Side-chain replacements in a minibinder against an Achromobacter GTPase family protein

Target, a GTPase family protein from Achromobacter: MSMPQNDPPQLQDAIADAISTATRGAGRVNILVAGKTGVGKSTLINAVFRGDLARTGAGKPVTQTTQEFTRPGHPLTIIDTRGLEVGDYERSRRELADLIRERSASTDQDRHLHVAWLCIQDSSHRVEDAEIELCGMLADAGIPVVAVLTKARKNSAFVDEARKLLPRASQVVAVRALAEWIDELDAELPPMGLDRLIEVTAQHIPEAQQRAYANALSTRNKQALEVKKKVHRRIAWSDLARFRTLEASFWCSGGSDDAGSQAVGVPGWLGRLSGGSRGVA

Starting minibinder: MEEYKFKLEIALNVIINYEGYSLEEKAEIFYEVFMFFYNNMIAEGASKEDLREFVEQYKDGFKLLIKAHQ

In silico complex, binder last:
Amino acid sequence: MSMPQNDPPQLQDAIADAISTATRGAGRVNILVAGKTGVGKSTLINAVFRGDLARTGAGKPVTQTTQEFTRPGHPLTIIDTRGLEVGDYERSRRELADLIRERSASTDQDRHLHVAWLCIQDSSHRVEDAEIELCGMLADAGIPVVAVLTKARKNSAFVDEARKLLPRASQVVAVRALAEWIDELDAELPPMGLDRLIEVTAQHIPEAQQRAYANALSTRNKQALEVKKKVHRRIAWSDLARFRTLEASFWCSGGSDDAGSQAVGVPGWLGRLSGGSRGVA
Amino acid sequence: MEEYKFKLEIALNVIINYEGYSLEEKAEIFYEVFMFFYNNMIAEGASKEDLREFVEQYKDGFKLLIKAHQ
Repeated sequence: MSMPQNDPPQLQDAIADAISTATRGAGRVNILVAGKTGVGKSTLINAVFRGDLARTGAGKPVTQTTQEFTRPGHPLTIIDTRGLEVGDYERSRRELADLIRERSASTDQDRHLHVAWLCIQDSSHRVEDAEIELCGMLADAGIPVVAVLTKARKNSAFVDEARKLLPRASQVVAVRALAEWIDELDAELPPMGLDRLIEVTAQHIPEAQQRAYANALSTRNKQALEVKKKVHRRIAWSDLARFRTLEASFWCSGGSDDAGSQAVGVPGWLGRLSGGSRGVA
Repeated sequence: MEEYKFKLEIALNVIINYEGYSLEEKAEIFYEVFMFFYNNMIAEGASKEDLREFVEQYKDGFKLLIKAHQ
């Protein structure tokens, strides 16, 4: 028997292992986003979450009306569905019900659908029977439903009516994900309602997935979940020669140049810091 | 942003307490970890304010590393 290698692991491996262990419980968050083509789902998803997750062509088909968006190292999965009235209604209903049932029956909470966004265009002033049925299917499976009135103008009067027509929805929120030019006003309306949507969504996500949800948000939107935990920093700028070199390089190139984000080959131990045990994808 | 701050803190704690490495070796490894996370933050669209806060955390950590090895 050869002598076992009893040397302590290299520091780099110890760092990667400690980070992997500490982040193993971060989990995944899975959000179902339902709505007709053109309601603004992709714009909304990309406005709320980092990584341009719902860009054109990035989705993997799951059913005839449903696609999945995910990325390696990203804790969020989006299940994007066009709803029940697109395509063959009975097939769409059955396939979506089967998807909901499969996810809900999993013993792995990281596969559950943690919250759903039911997107309805505010200007329609109507909730269709198919939307009510989908809300009921999700609620019956124990999935909280946030009804999202998209492309909303000001204080939408439709919010109160939508709440009455969707009694199984946990909340109704009006949003405008991008600035909108309004011809009748000869003016541009700024984005609105995203902070409320982010907050309401967080209220319905299980505690175990809260870190994954927060991690999935764009940097701009993390302020909506701001935590009063900032530690007062007392450090004076006291530099070693190496640290001064780093700082000079940072200020000369950092925030204005994305070329560094496309860095060449990453040593394997550094690559282990990004994804942990999330597997391939 | 909070994910990277958490990971950097974990790395620093391991680095400070790890035996068999010189301060210079530890400082270089800590810098490599910082730069790897910093570049990922840029790729993910971190604001300049978030990047500055992350740099401040690195500076704080670097001073702690030096102090631990005096």

All structures and outcomes here come from a structure prediction model, and real binding may differ.

The first trial made the binder replacements E3D, F36H and D60E, which were predicted to be tolerated, leaving the starting design as the baseline. In helix 2, F36 had rested against target V266, L270, L273 and S274. With the binder repositioned, histidine lost L273 but hydrogen-bonded to S274 and the L270 backbone, perhaps a fair exchange. Neither D3 nor E60 made a lasting contact.

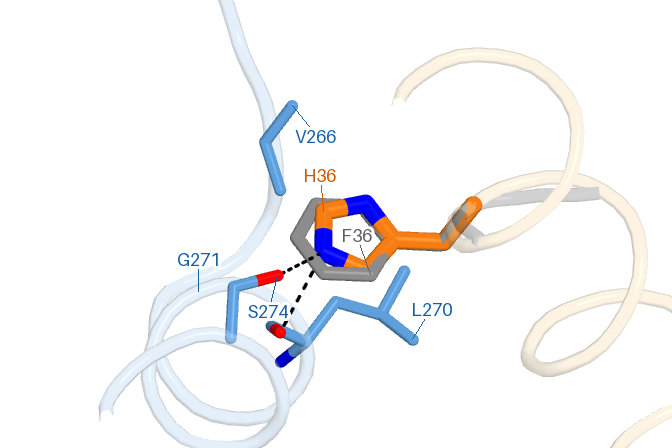
F36H near target V266, L270 and S274, with the old side chain gray, the new one orange and target residues blue. Here and below, any dashes link polar atoms that lie close in one sampled model; only those that persist from model to model count as bonds in the text.

The next trial paired E9D with F36H and was predicted to bind much more weakly. The model could not place the binder reliably. E9 had made no lasting contact, so suspicion fell on the polar histidine at a largely hydrophobic patch, although the first trial had accommodated it.

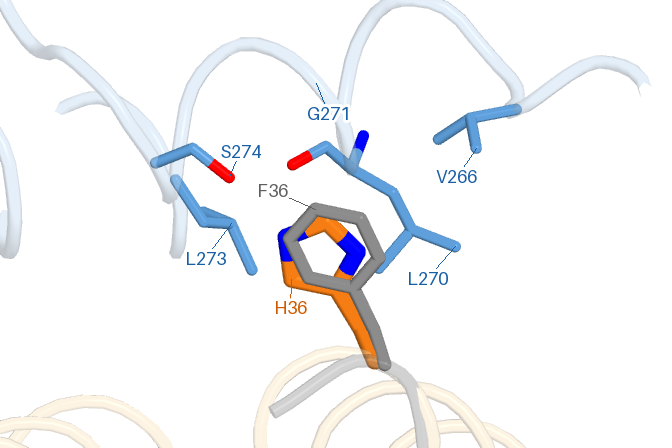
F36H overlaid on the baseline pose, beside target V266, L270, L273 and S274.

E3D with F36H also came out far behind in the prediction, again without a dependable placement. This differed from the first trial only in lacking D60E, and position 60 had no regular hold on the target, so the contacts did not explain the gap.

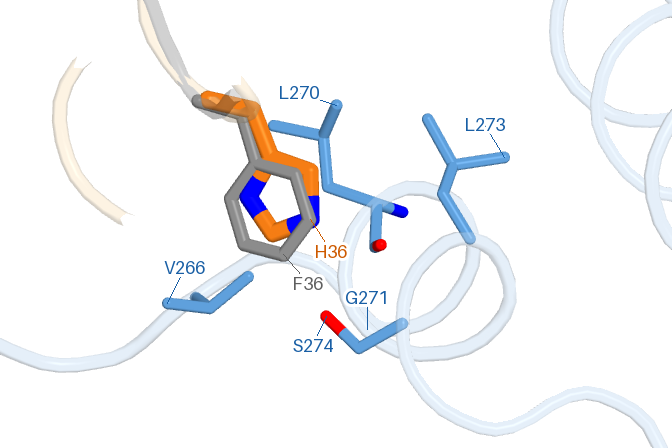
F36H from the E3D variant, laid onto the baseline pose near target L270, L273 and S274.

K26M and E53Y were predicted to be damaging. Methionine grazed target L11 just as lysine had. In helix 3, however, uncharged tyrosine gave up E53's salt bridge to target K230, a plausible cost, and the binder moved.

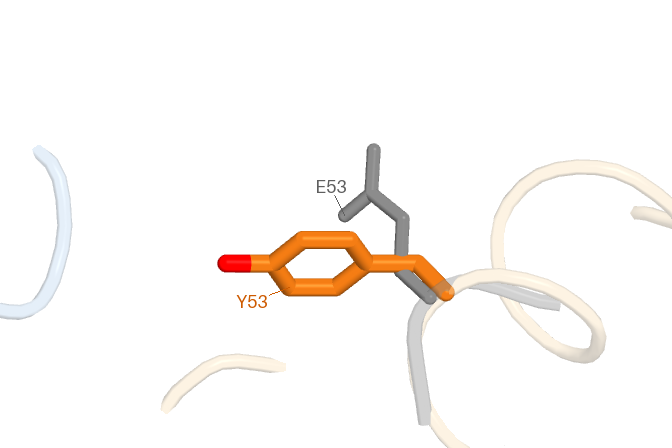
E53Y, with no target residue near enough to be drawn.

With I15L, Y21M and K48P, the binder was predicted to bind far worse, and its position became uncertain. Binder I15 had lain against target L11 and I15, while Y21 had hydrogen-bonded to the L11 backbone, a bond methionine could not reproduce. Proline may also have disturbed helix 3.

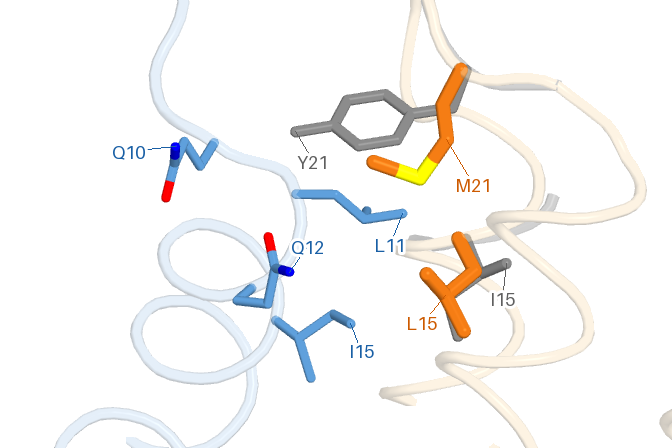
Y21M and I15L overlaid near target Q10, L11, Q12 and I15.

The combination I15Y, Y31V and K63Y fell far behind in the prediction, with no trustworthy complex. Of the original residues, only binder I15 had consistently touched the target. Tyrosine may have been too bulky there, though the other replacements could have affected the fold.

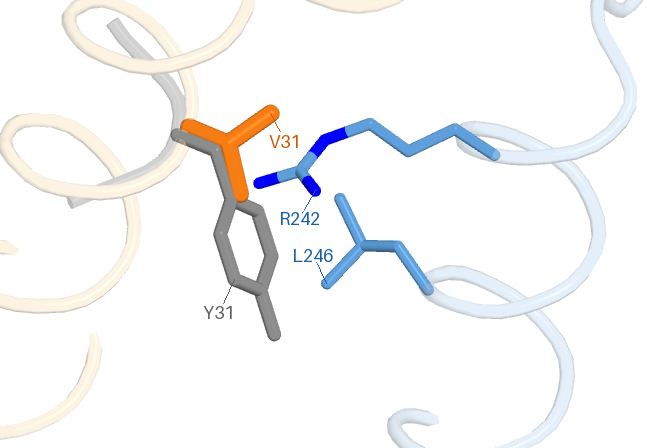
Y31V overlaid near target R242 and L246.

E3D, Y4F and E9D together were predicted to bind much more tightly, and this design became the baseline. The binder settled into an adjusted position. E3 had only brushed target S274, whereas D3 formed a salt bridge with target R71. In helix 1, the previously unengaged position 9 now formed a salt bridge with target R50 and hydrogen bonds with T219. Position 4 remained uninvolved, but binder K5 gained a salt bridge to target D52, and binder F6 met target R50 and H74.

Aspartate keeps glutamate's charge on a shorter side chain, which may have suited these arginines. Each aspartate had earlier accompanied F36H without benefit, so the gain could not be assigned to one replacement.

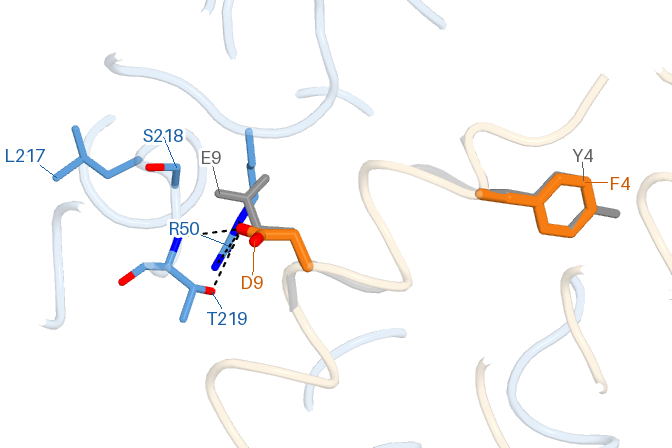
E9D and Y4F, with target R50, L217, S218 and T219.

E28Y with Y38V was predicted to be severely damaging, and the model found no convincing arrangement. E28 had no lasting partner, but Y38 had leaned on target F250. The much smaller valine probably could not replace that aromatic contact.

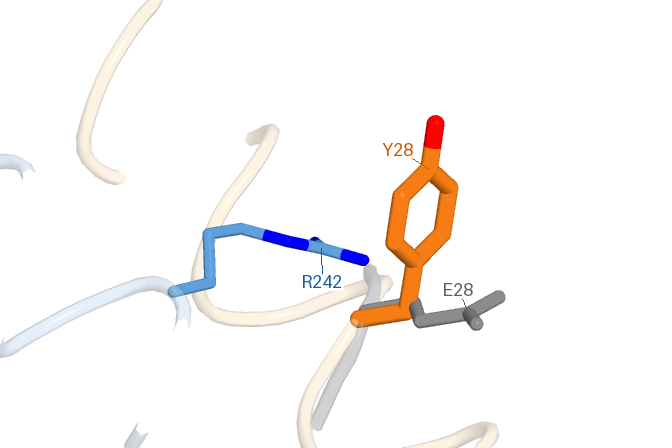
E28Y overlaid near target R242.

The trial of I16T, E28Y and E32D was predicted to bind far more weakly. Threonine lost I16's contact with target Q223, while positions 28 and 32 contributed little before or after. The binder moved, gaining contacts with target G255 and W251 but losing the salt bridges from D3 and K5, which may have mattered more.

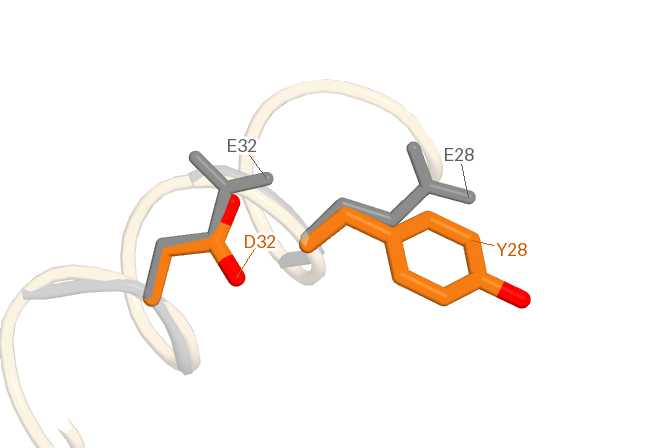
E28Y and E32D, with no target residue within drawing range.

I15V, E32W and F62L left predicted binding about the same, and were not carried forward. Valine preserved the contacts with target L11 and I15, tryptophan lay against target W269, and leucine kept target F243 while adding L240. Binder E28 gained a salt bridge to target R244, but binder K7 lost its hydrogen bond to the target L273 backbone. Gains and losses apparently balanced.

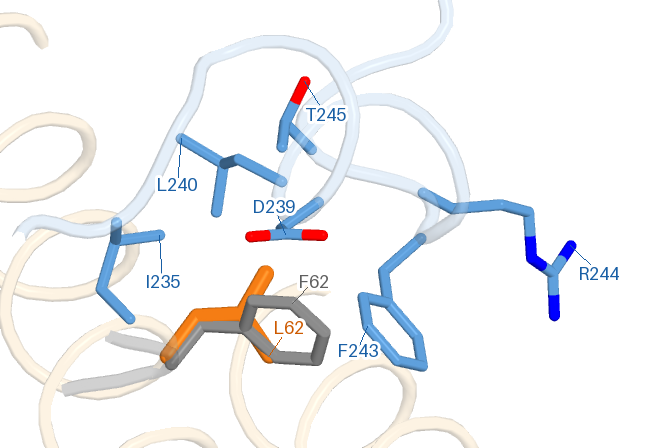
F62L near target L240, F243 and R244.

For A11V, V33W and N39L, the prediction was much weaker binding. V33 had sat against target W269 and L273. Tryptophan instead met target Q12, I15, I19 and L270, and the binder was displaced. Although the new valine and leucine touched target I15 and V264 respectively, binder K7 lost target T23 and L273, and binder F36 lost V266. The large ring may have acted as a wedge.

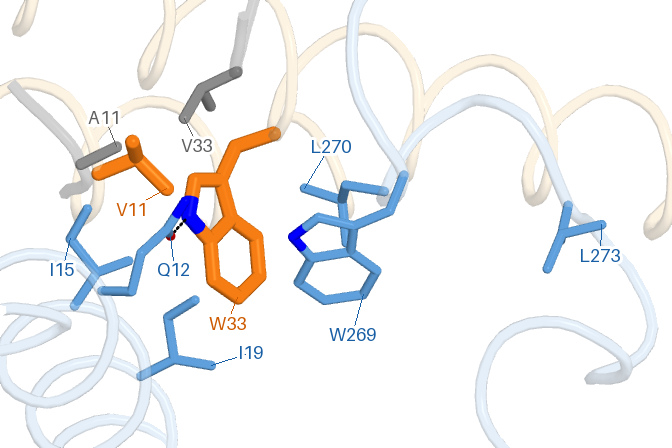
V33W and A11V among target Q12, I15, I19, W269, L270 and L273.

F36L and K59L were predicted to be advantageous and joined the baseline. Leucine 36 kept only target L270 from phenylalanine's broader patch, and position 59 had no persistent contact in either design. The contacts therefore did not explain the improvement.

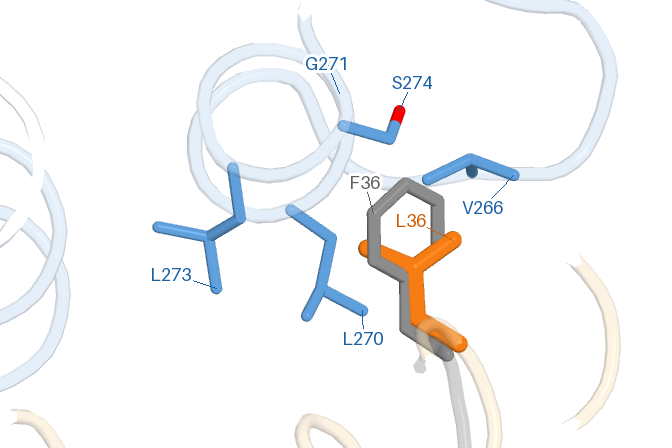
F36L beside target V266, L270, L273 and S274.

K5R, D9Q and E44Q came out far behind in the prediction, with no reliable placement. Neutral glutamine could not reproduce D9's salt bridge to target R50, and its extra length may have upset the hydrogen bonds to T219. Arginine kept the charge K5 had offered target D52, and E44 had been uninvolved, making D9Q the likeliest cause.

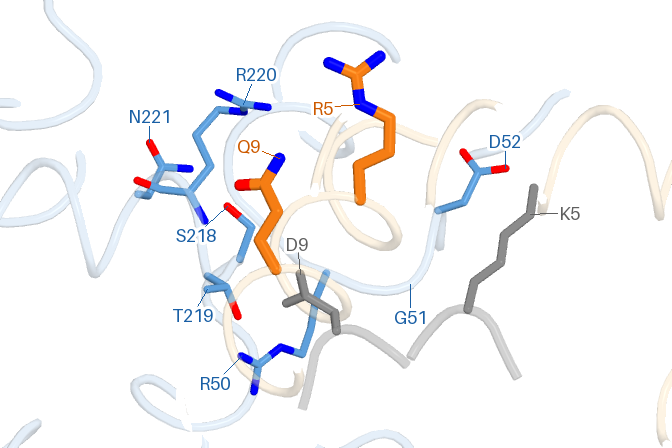
D9Q and K5R overlaid near target R50, D52 and T219.

E28Q with the reversal L36F made no appreciable difference to predicted binding, so the baseline stood. Position 28 stayed uninvolved, while phenylalanine recovered target V266, L273 and S274. Either hydrophobic residue seemed acceptable at 36, which cautioned against crediting leucine alone for the earlier gain.

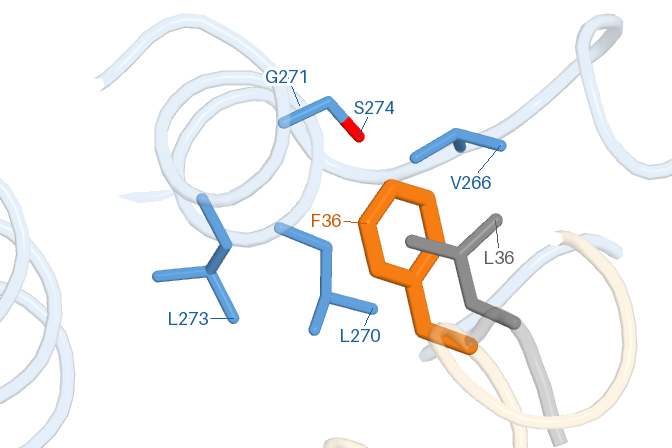
L36F beside target V266, L270, L273 and S274.

The replacements K5A, Y18R and I29Y were predicted to bind far worse, leaving the binder's location in doubt. Alanine removed the charge paired with target D52. In a binder loop, Y18 had hydrogen-bonded to the target P9 backbone and covered Q10, L11 and A14, a surface probably ill suited to arginine. Tyrosine 29 added bulk against target L11 and Q12. Any of these could have contributed.

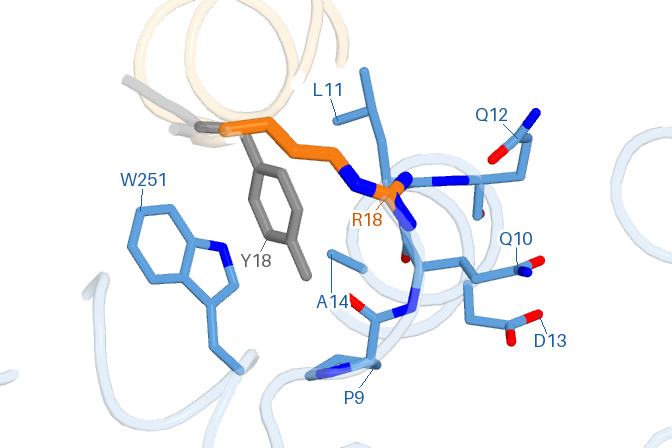
Y18R overlaid near target P9, Q10, L11 and A14.

K5H and K7Y proved strongly damaging in the prediction, and the binder adopted a different pose. Tyrosine retained K7's contacts with target I19 and T23. Histidine, shorter than lysine and usually neutral, lost target G51 and the D52 salt bridge and merely skimmed R50, suggesting that position 5 needed its charge.

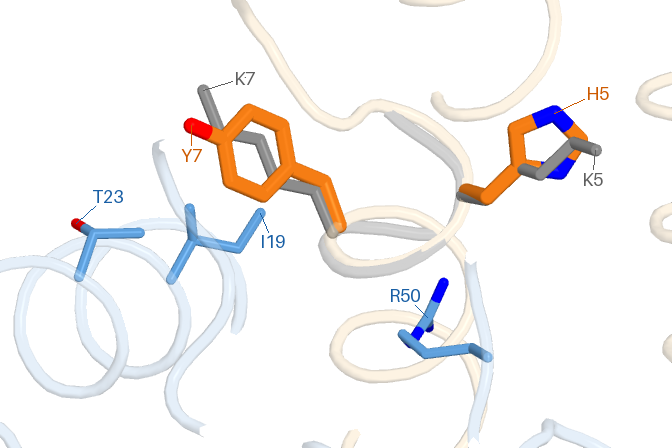
K7Y and K5H near target I19, T23 and R50.

K7F with I10W was predicted to bind much more weakly, and no credible complex emerged. K7 had lain along target I19 and T23, and binder I10 had fitted against target A18, I19 and R50. Large rings at both positions may have crowded helix 1 away from the target.

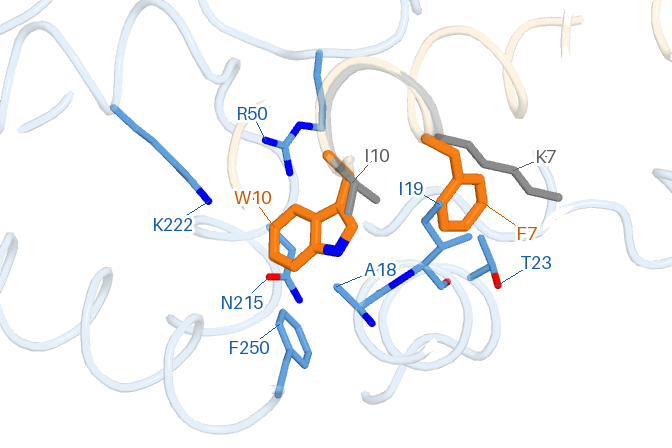
I10W and K7F overlaid near target A18, I19, T23 and R50.

The best design carried E3D, Y4F, E9D, F36L and K59L. It was predicted to bind far better than the start, with a confidently modelled interface.

Final minibinder: MEDFKFKLDIALNVIINYEGYSLEEKAEIFYEVFMLFYNNMIAEGASKEDLREFVEQYLDGFKLLIKAHQ

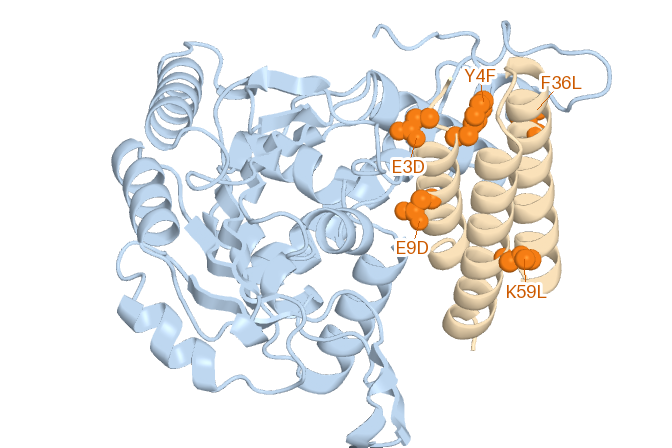
The final complex, with the target pale blue, the binder pale orange and side chains changed from the start as orange spheres.

The predictions favor complementary charges near the binder's N-terminus: aspartate at 3 for target R71, lysine at 5 for D52, and aspartate at 9 for R50 and T219. They also favor moderately sized hydrophobic residues at binder 10, 14, 15 and 29 along the target's L11 to I19 stretch, with F6 against target A22 and H74, and tyrosines at 18 and 21 bonding to the target backbone. Against the target's W269, L270 and L273 patch, they favor valine at binder 33, leucine or phenylalanine at 36, and phenylalanine at 37.

Because replacements were always combined, the warnings are inferences. The predictions argue against removing the charges at binder 5 and 9, placing large aromatic rings at 10, 15, 29 or 33, and relying on histidine at 36.